# An antibody Fv against Psb28

The binder covers one face of a helix in the cyanobacterial photosystem II reaction center protein Psb28, along with a neighbouring strand and loops. This surface mixes hydrophobic side chains with acidic and basic ones.

Target sequence: MTARIQLAIGIDEEASDVKITRSKDGDTSVAVFFFESPNCMTGPNAATNEILGMYMIDEEGEIITRNVNAKFINGKSAGIEAIHKINGQYEWERFLRFMNRYAEANGMSLNKA

Starting Fv: VH: QVQLVQSGAEVKKPGASVKVSCKASGYTFTDDTISWVRQAPGQGLEWMGVIDFLDFTNYAQKLQGRVTMTTDTSTSTAYMELRSLRSDDTAVYYCARPLTPSYEVWGQGTTVTVSS VL: DIQMTQSPSSLSASVGDRVTITCRASEDIYKYVSWYQQKPGKAPKLLIYAADKLGTGVPSRFSGSGSGTDFTLTISSLQPEDFATYYCQQNNKGYTFGQGTKLEIK

In silico complex, binder last:
Amino acid sequence: MTARIQLAIGIDEEASDVKITRSKDGDTSVAVFFFESPNCMTGPNAATNEILGMYMIDEEGEIITRNVNAKFINGKSAGIEAIHKINGQYEWERFLRFMNRYAEANGMSLNKA
Amino acid sequence: QVQLVQSGAEVKKPGASVKVSCKASGYTFTDDTISWVRQAPGQGLEWMGVIDFLDFTNYAQKLQGRVTMTTDTSTSTAYMELRSLRSDDTAVYYCARPLTPSYEVWGQGTTVTVSS
Amino acid sequence: DIQMTQSPSSLSASVGDRVTITCRASEDIYKYVSWYQQKPGKAPKLLIYAADKLGTGVPSRFSGSGSGTDFTLTISSLQPEDFATYYCQQNNKGYTFGQGTKLEIK
């Protein structure tokens, strides 16, 4: 199964940017995803698509965050920001496996924030 | 197929440093997390720390300040350096791919002996 | 640090026996426990991860259970190759191993 991200059910998205920050003690991490022109907002059903969160989907299942917000620049929509908080080493390593698969599937490089 | 091959045994004096290497073969190292674990003679396993492919590190509290973990992606090699050695640092040092559902691989171990 | 208290410290059993080893965490770690097998002179081998999921190539006679603070490794019918030392490990905040359980032939 190809690693993918969806904001609306059934609609695959390509993140424009992913910034990852990890605490000094290694116990917590935050990944901030930015979607400049999300497919769920630009297609023929844009007005009816519900954005319920960010679904990170791969062969191991789903990772979900509900912290998804519209981003505005000069009063105009500039995309969607999703914030995923990761607690503990096990969840961090699970997230890294997803991110590595997703980055490979989308031809992207990952950078430490 | 996938292997982690560690550098050879070391004998060191108290106060010295040791740097153990861990070379990956059979896959691309850039996509992985490497954990370091040691075991003193006749004792249990002790986790030392981990470094991931984004170069984030997480060190055991006991070793914070004395240990540095790095990687060299061009050679698919991870390194663990332990400074200010003491006799109770005498152990076998292992590198390992940490807890993944697909595959787990351990290096063969590197014996480090610290004696005056 | 999260402490892992493993019991028993040693155990004698016969081939064919059912064996249970327990591990208790000093705080709630949900299901973030792994179990390892180690034979003398060898690196450890993963048996169980996420409390109850079988590692790759691990025989089905090994099983794990538990959540929260109390965890169990079970070997349903001991084989000659199962005589080894077993470790639990929490992986919620850093890593911490239990002290180990030596399983010996009776």
């Amino acid at each position: 199964m190809t690693a993918r991200i969806q904001l609306a059910i059934g609609i695959d998205e390509e993140a424009s940017d992913v910034k990852i920050t990890r605490s000094k003690d290694g116990d917590t991490s935050v990944a901030v995803f930015f979607f400049e022109s999300p497919n769920c907002m630009t297609g023929p059903n844009a007005a009816t698509n519900e954005i319920l969160g960010m679904y990170m989907i791969d062969e191991e299942g789903e990772i979900i965050t509900r912290n998804v917000n519209a981003k505005f620049i000069n009063g105009k929509s500039a995309g969607i920001e999703a914030i995923h908080k990761i607690n503990g080493q096990y969840e961090w390593e699970r997230f890294l496996r997803f991110m590595n698969r997703y980055a490979e599937a989308n031809g992207m490089s990952l950078n430490k924030a | 197929q996938v292997q982690l091959v560690q550098s050879g045994a070391e004998v060191k004096k108290p106060g010295a440093s040791v740097k153990v290497s861990c070379k990956a073969s059979g896959y691309t190292f850039t996509d992985d997390t490497i954990s370091w674990v040691r075991q003193a003679p006749g004792q249990g396993l002790e986790w030392m720390g981990v470094i991931d492919f984004l170069d984030f590190t997480n060190y055991a509290q006991k070793l914070q300040g004395r240990v540095t973990m790095t990687t060299d992606t061009s050679t698919s090699t991870a390194y663990m350096e332990l400074r200010s050695l003491r006799s109770d640092d005498t152990a076998v040092y292992y590198c390992a791919r940490p807890l993944t559902p697909s595959y787990e691989v351990w290096g063969q171990g590197t014996t480090v002996t610290v004696s005056s | 640090d999260i402490q892992m208290t493993q019991s028993p410290s040693s155990l004698s059993a016969s081939v064919g026996d059912r064996v249970t080893i327990t591990c208790r965490a000093s705080e709630d770690i949900y299901k973030y426990v792994s179990w390892y097998q180690q034979k003398p002179g060898k690196a450890p081998k993963l048996l169980i991860y996420a409390a109850d999921k079988l590692g790759t190539g691990v025989p089905s006679r090994f099983s794990g259970s538990g959540s929260g603070t109390d965890f169990t490794l079970t070997i349903s019918s001991l084989q000659p190759e199962d005589f080894a030392t077993y470790y639990c490990q929490q992986n919620n905040k850093g890593y911490t191993f239990g002290q180990g359980t030596k399983l010996e032939i009776k």

All structures and binding changes here come from a structure prediction model, and none is measured. Numbering runs sequentially along each chain rather than following an antibody scheme. Binder residues are labelled VH or VL, and unlabelled residues belong to the target. Each round builds on, and is compared with, the best design so far.

## CDR-H2 and CDR-L1 on either side of the helix

Round 1 combines VH D31S and VH F56N. The aspartate lies against N100, and the phenylalanine against I20, R22, W92 and K112. With these mutations, the binder is expected to bind less tightly, and both are dropped. The serine only grazes N100. The asparagine keeps R22 and hydrogen-bonds to K112 but loses I20 and W92, so one polar bond may be a poor substitute for a broad ring.

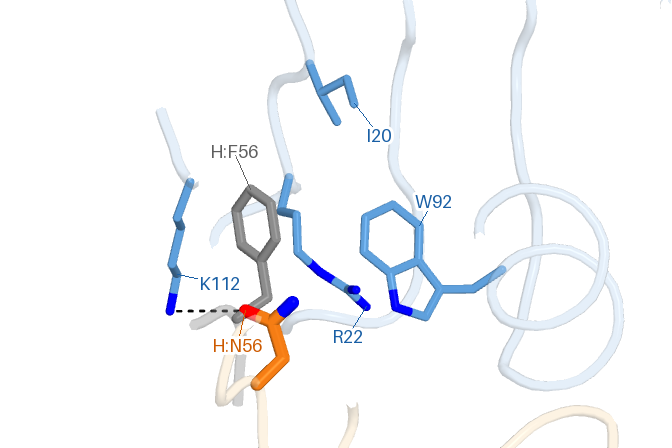
VH F56N beside I20, R22, W92 and K112, with the old side chain gray, the new one orange and the target's residues blue. Throughout, dashed lines are the polar contacts of just the one model drawn; the discussion ignores those that don't recur across predictions.

Round 2 introduces VH L54E, VH F56L and VL A50V. The original leucine rests on L96 and L110, the phenylalanine spans I20, R22, W92 and K112, and the alanine grazes Y90. Predicted affinity declines sharply, and the set is discarded. The model cannot place this variant reliably, so its contacts are unknown. A charge beside two target leucines is one plausible cost.

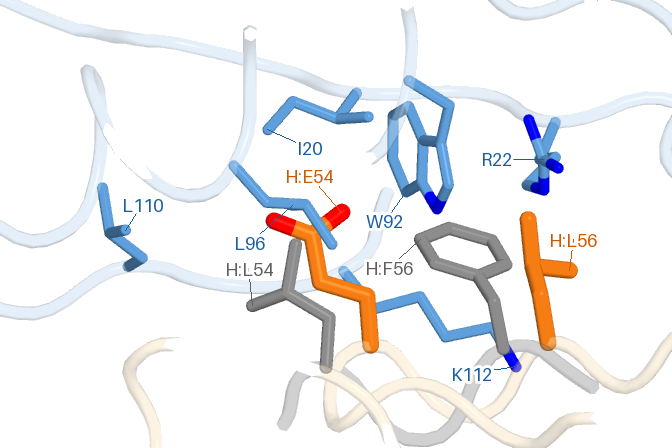
VH F56L and VH L54E, overlaid on the starting pose, with I20, R22, W92, L96, L110 and K112.

Round 3 makes VH F56I, VL Y32S and VL Y95F. Besides the ring beside W92, this alters two tyrosines: VL Y32 contacts Y90 and hydrogen-bonds to E91, while VL Y95 contacts Q89 and hydrogen-bonds to E93. The variant is dropped, as it is predicted to bind far worse. No trustworthy pose emerges. Removing two rings and disturbing both hydrogen bonds probably strips too much at once.

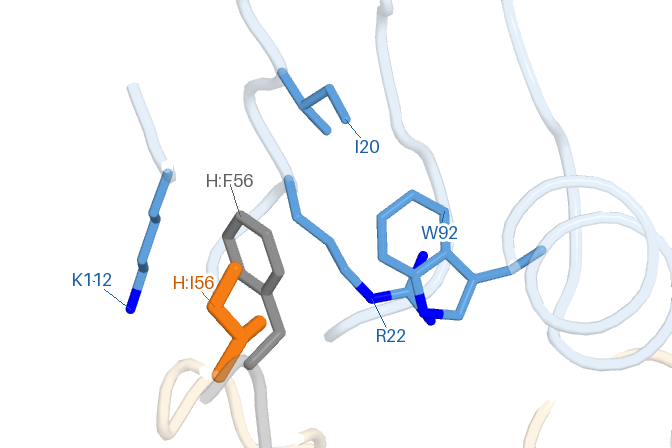
VH F56I, overlaid on the starting pose, with I20, R22, W92 and K112.

Round 4 pairs VL Y32N with VL A50V, replacing the tyrosine on Y90 and E91 and the alanine that skims Y90. The pair is computed to be strongly unfavorable and is rejected. The binding mode is again uncertain. Asparagine may be too short to do the tyrosine's work, though the valine could also interfere.

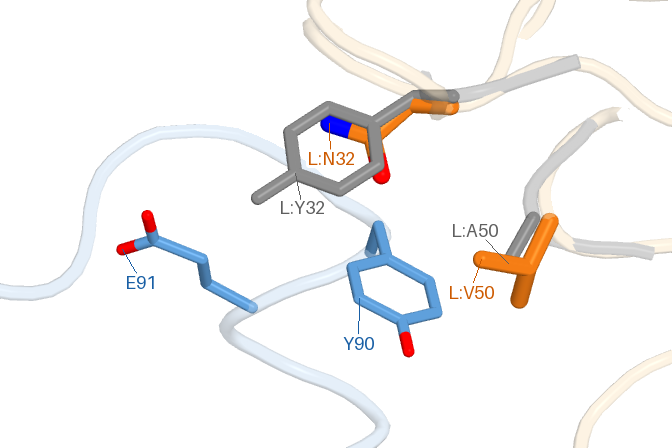
VL Y32N and VL A50V beside Y90 and E91.

Round 5 tests VH D31T, VH L54V and VL Y49E. The aspartate touches N100, the leucine touches L96 and L110, and the framework tyrosine just reaches Y90. The binder is expected to bind about as tightly as before, so the starting design stays. The threonine has no lasting contact, the valine only brushes W92 and K112, and VH F56 loses K112. New interactions may compensate: VL E49 hydrogen-bonds to Y90, VL N91 packs against it, and VH D52 forms a salt bridge with R22.

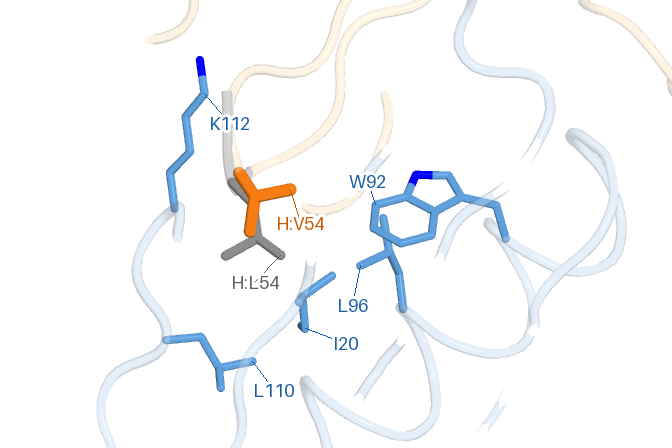
VH L54V with I20, W92, L96, L110 and K112.

## CDR-L3 and the start of the helix

Round 6 combines VH T33I and VL Y95R. The threonine sits at the edge of E93 and L96, and the tyrosine contacts Q89 and hydrogen-bonds to E93. Predicted affinity improves, and both mutations are carried forward. The isoleucine packs against E93 and L96, while the arginine forms a salt bridge with E93. VH P101 also gains E60, and VL N91 packs against Y90. Fuller packing and charge pairing could each contribute.

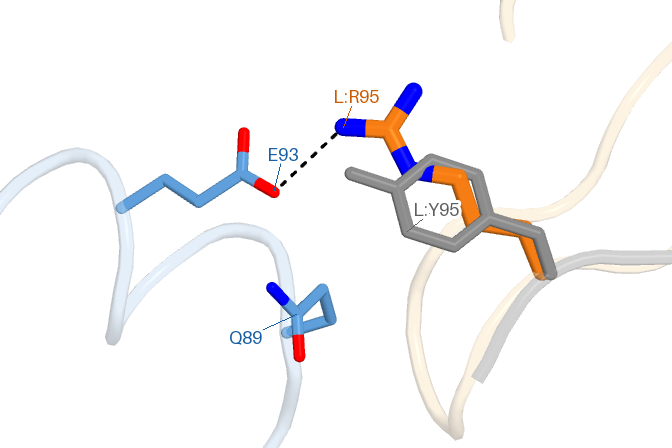
VL Y95R beside Q89 and E93.

Round 7 makes VH F56Y, VL N91F and VL R95Q. The phenylalanine covers its patch around W92, the asparagine meets Y90 through packing and a backbone hydrogen bond, and the arginine pairs with E93. This variant is predicted to bind worse and is dropped. VL F91 preserves the Y90 contacts, but VH Y56 loses I20 and VL Q95 hardly reaches Q89 or E93. The bond from VH N58 to Q89 and the contact of VH P101 with R97 also disappear. The missing salt bridge is a likely contributor.

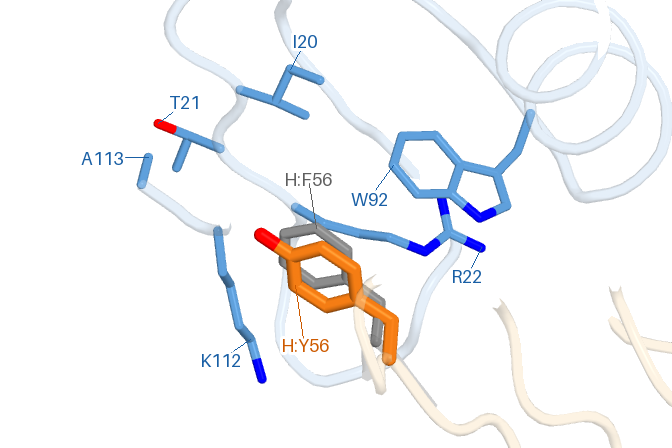
VH F56Y with I20, R22, W92 and K112.

Round 8 tests VL N91Q alone, lengthening the residue that lies against Y90 and bonds to its backbone. The mutation is computed to be favorable and is retained. Glutamine keeps both interactions and takes over a backbone hydrogen bond to Q89 from VL N92. The loop may sit more comfortably, but this exchange does not clearly explain the gain.

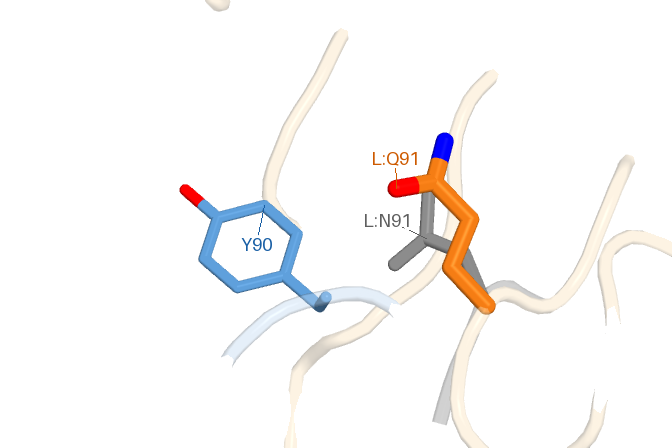
VL N91Q beside Y90.

Round 9 tests VL R95H alone, where the arginine contacts Q89 and pairs with E93. With histidine, the binder is expected to bind less tightly, so arginine stays. A hydrogen bond to E93 replaces the salt bridge, and the Q89 packing goes. VH F56 loses I20 and VL K93 loses D27, while VH L54 gains W92 and the Q89 backbone bond returns to VL N92. Shorter and mostly neutral, histidine is probably a weaker partner for glutamate.

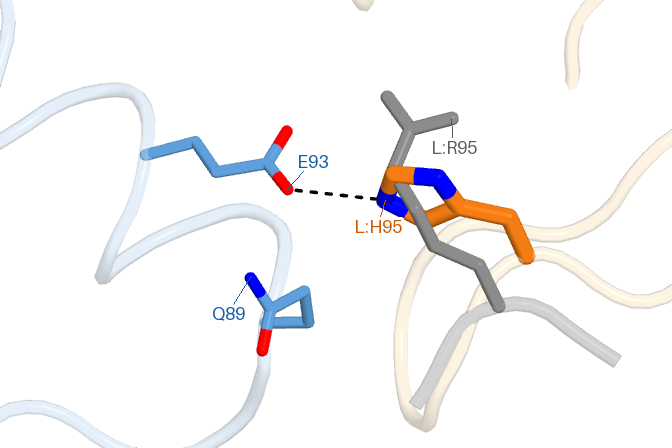
VL R95H beside Q89 and E93.

## CDR-H3 and its neighbouring loops

Round 10 introduces VH V50S, VH P98Y and VL Y32V. The valine and proline both graze E93, the valine also skims Q89, and the tyrosine engages Y90 and E91. Predicted affinity declines, and none is kept. VH Y98 packs against E93 and VH S50 still skims Q89, but VL V32 holds only Y90. Losing E91 may outweigh the added packing.

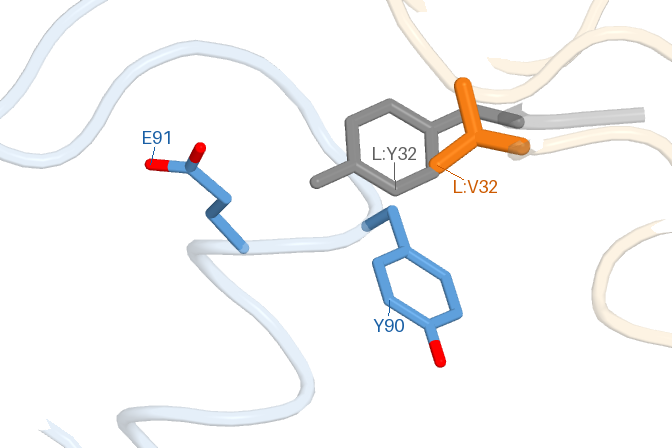
VL Y32V beside Y90 and E91.

Round 11 combines VH P101A, VL N92Y and VL R95K. The proline rests on R97, the asparagine brushes G88 and Q89, and the arginine contacts Q89 and pairs with E93. The variant is predicted to bind better and becomes the best design so far. Lysine preserves the arginine's interactions, while VL Y92 covers N87 and G88 and bonds to the Q89 backbone. The backbones of VH A101 and VH L99 hydrogen-bond to E60 and R101 respectively, and VH T100 meets E60, although VH F56 loses I20. Removing proline frees a backbone NH, which may help, but the three contributions cannot be separated.

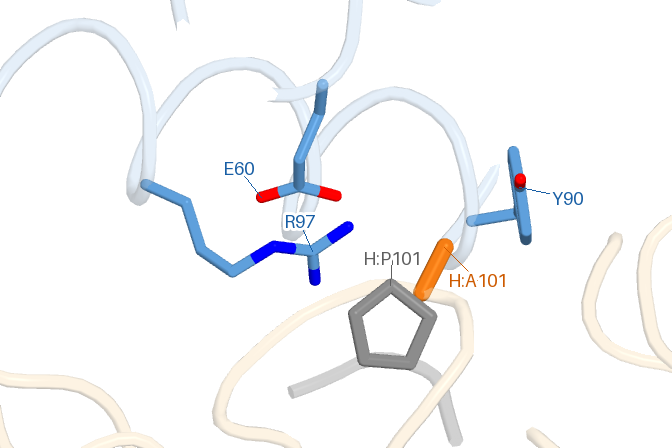
VH P101A with E60, Y90 and R97.

Round 12 makes VH N58D, VH L99I and VL Y92F. The asparagine hydrogen-bonds to Q89, the leucine's backbone bonds to R101, and the tyrosine lies along N87, G88 and Q89. The set is computed to be unfavorable and is discarded. VL F92 keeps the tyrosine's contacts and VL K93 gains G88. However, VH D58 and VH I99 lose their hydrogen bonds, CDR-H3 releases E60, and VL Q91 stops packing against Y90. This pattern suggests that the VH mutations are the costlier ones.

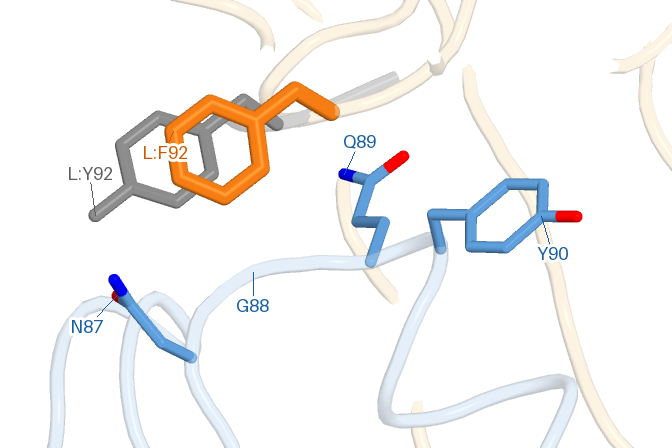
VL Y92F with N87, G88, Q89 and Y90.

## The flanks of the helix

Round 13 pairs VH D52E with VH L54F. The aspartate hydrogen-bonds to W92 and touches L96, and the leucine rests on L96 and L110. The binder is expected to bind much less tightly, and both are rejected. The glutamate keeps the aspartate's interactions and adds a salt bridge to R22 and a hydrogen bond to Q89, but it also approaches the like-charged E93. VH F54 retains only L110. Repulsion and poorer packing may outweigh the extra bonds.

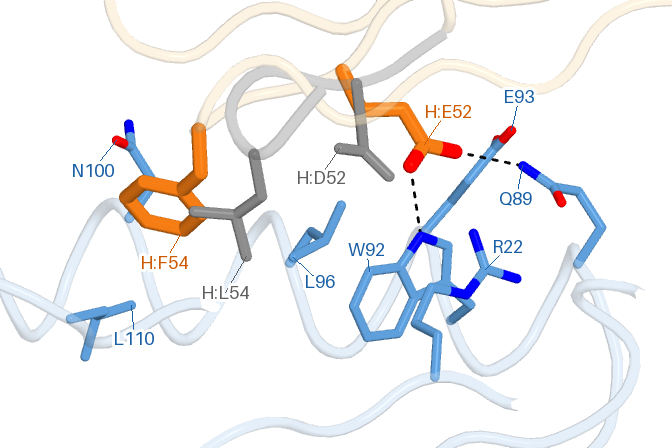
VH D52E and VH L54F with R22, Q89, W92, E93, L96 and L110.

Round 14 tests VL Y32L alone, replacing the tyrosine that contacts Y90 and hydrogen-bonds to E91. Predicted affinity declines, so tyrosine stays. Leucine keeps Y90 but loses E91 entirely. Together with the serine, asparagine and valine variants, this suggests that the site needs both the ring's reach and its hydroxyl.

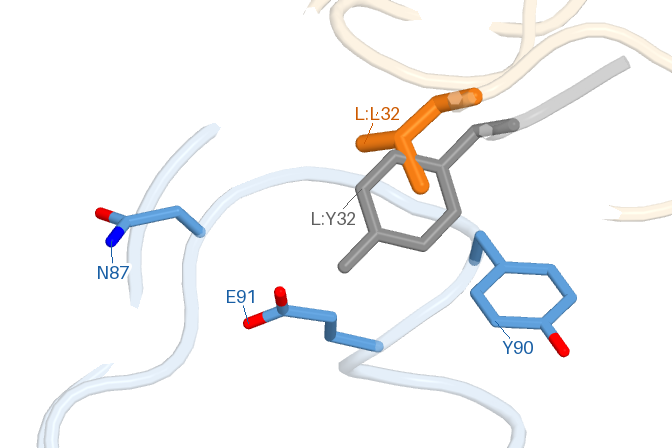
VL Y32L with N87, Y90 and E91.

Round 15 introduces VH P98A, VH T100K and VH Y103K. The proline skims E93 and R97, the threonine touches E60, and the tyrosine has no persistent target contact. The variant is predicted to bind better, and all three are kept. The alanine grazes R97, VH K100 packs against E60 without a salt bridge, and VH K103 remains uninvolved. The contacts say little about the gain, though positive charge near the acidic E59 and E60 may help.

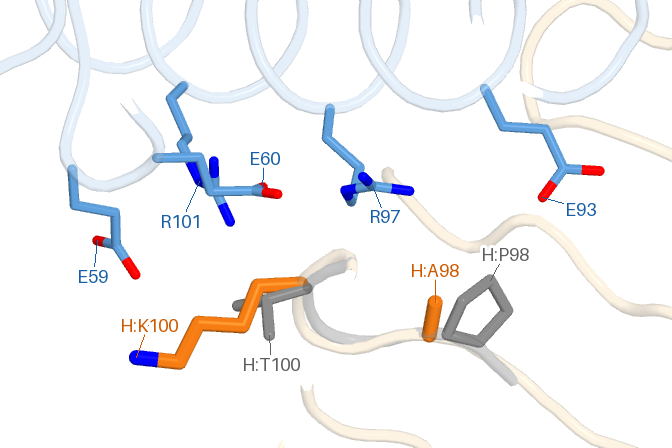
VH T100K and VH P98A with E59, E60, E93, R97 and R101.

## The whole interface

The round 15 design is the best overall, with a confidently modelled interface and predicted binding far better than at the start. It carries VH T33I, P98A, T100K, P101A and Y103K, together with VL N91Q, N92Y and Y95K.

Final Fv: VH: QVQLVQSGAEVKKPGASVKVSCKASGYTFTDDIISWVRQAPGQGLEWMGVIDFLDFTNYAQKLQGRVTMTTDTSTSTAYMELRSLRSDDTAVYYCARALKASKEVWGQGTTVTVSS VL: DIQMTQSPSSLSASVGDRVTITCRASEDIYKYVSWYQQKPGKAPKLLIYAADKLGTGVPSRFSGSGSGTDFTLTISSLQPEDFATYYCQQQYKGKTFGQGTKLEIK

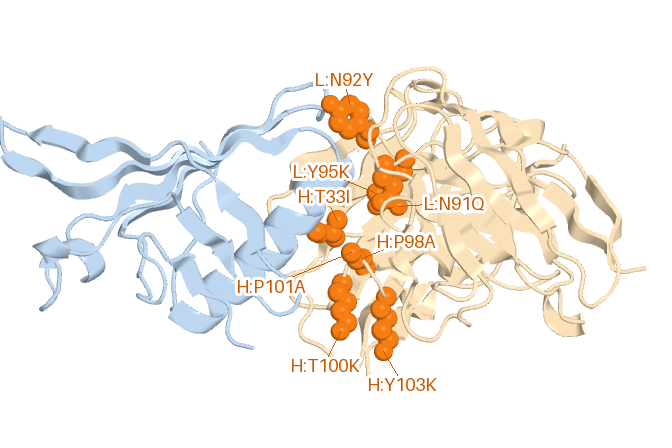
The final complex, with the target pale blue, the binder pale orange and the side chains that differ from the start shown as orange spheres.

Against Psb28, the predictions favor hydrophobic cover over W92, L96 and L110, supplied by VH I33, F53, L54 and F56, with the short VH D52 bonding to W92. They favor tyrosine at VL 32 for Y90 and E91, and arginine or lysine at VL 95 for E93. Glutamine is preferred over asparagine at VL 91. With less certainty, they also favor an aromatic ring at VL 92 over N87 and G88, asparagine at VH 58 for Q89, and a CDR-H3 backbone free to bond with E60 and R101.

The predictions argue against shrinking VL Y32 or giving up the positive charge at VL 95. Replacing VH F56 and extending an acid toward E93 also look best avoided, although both are tested only alongside other mutations.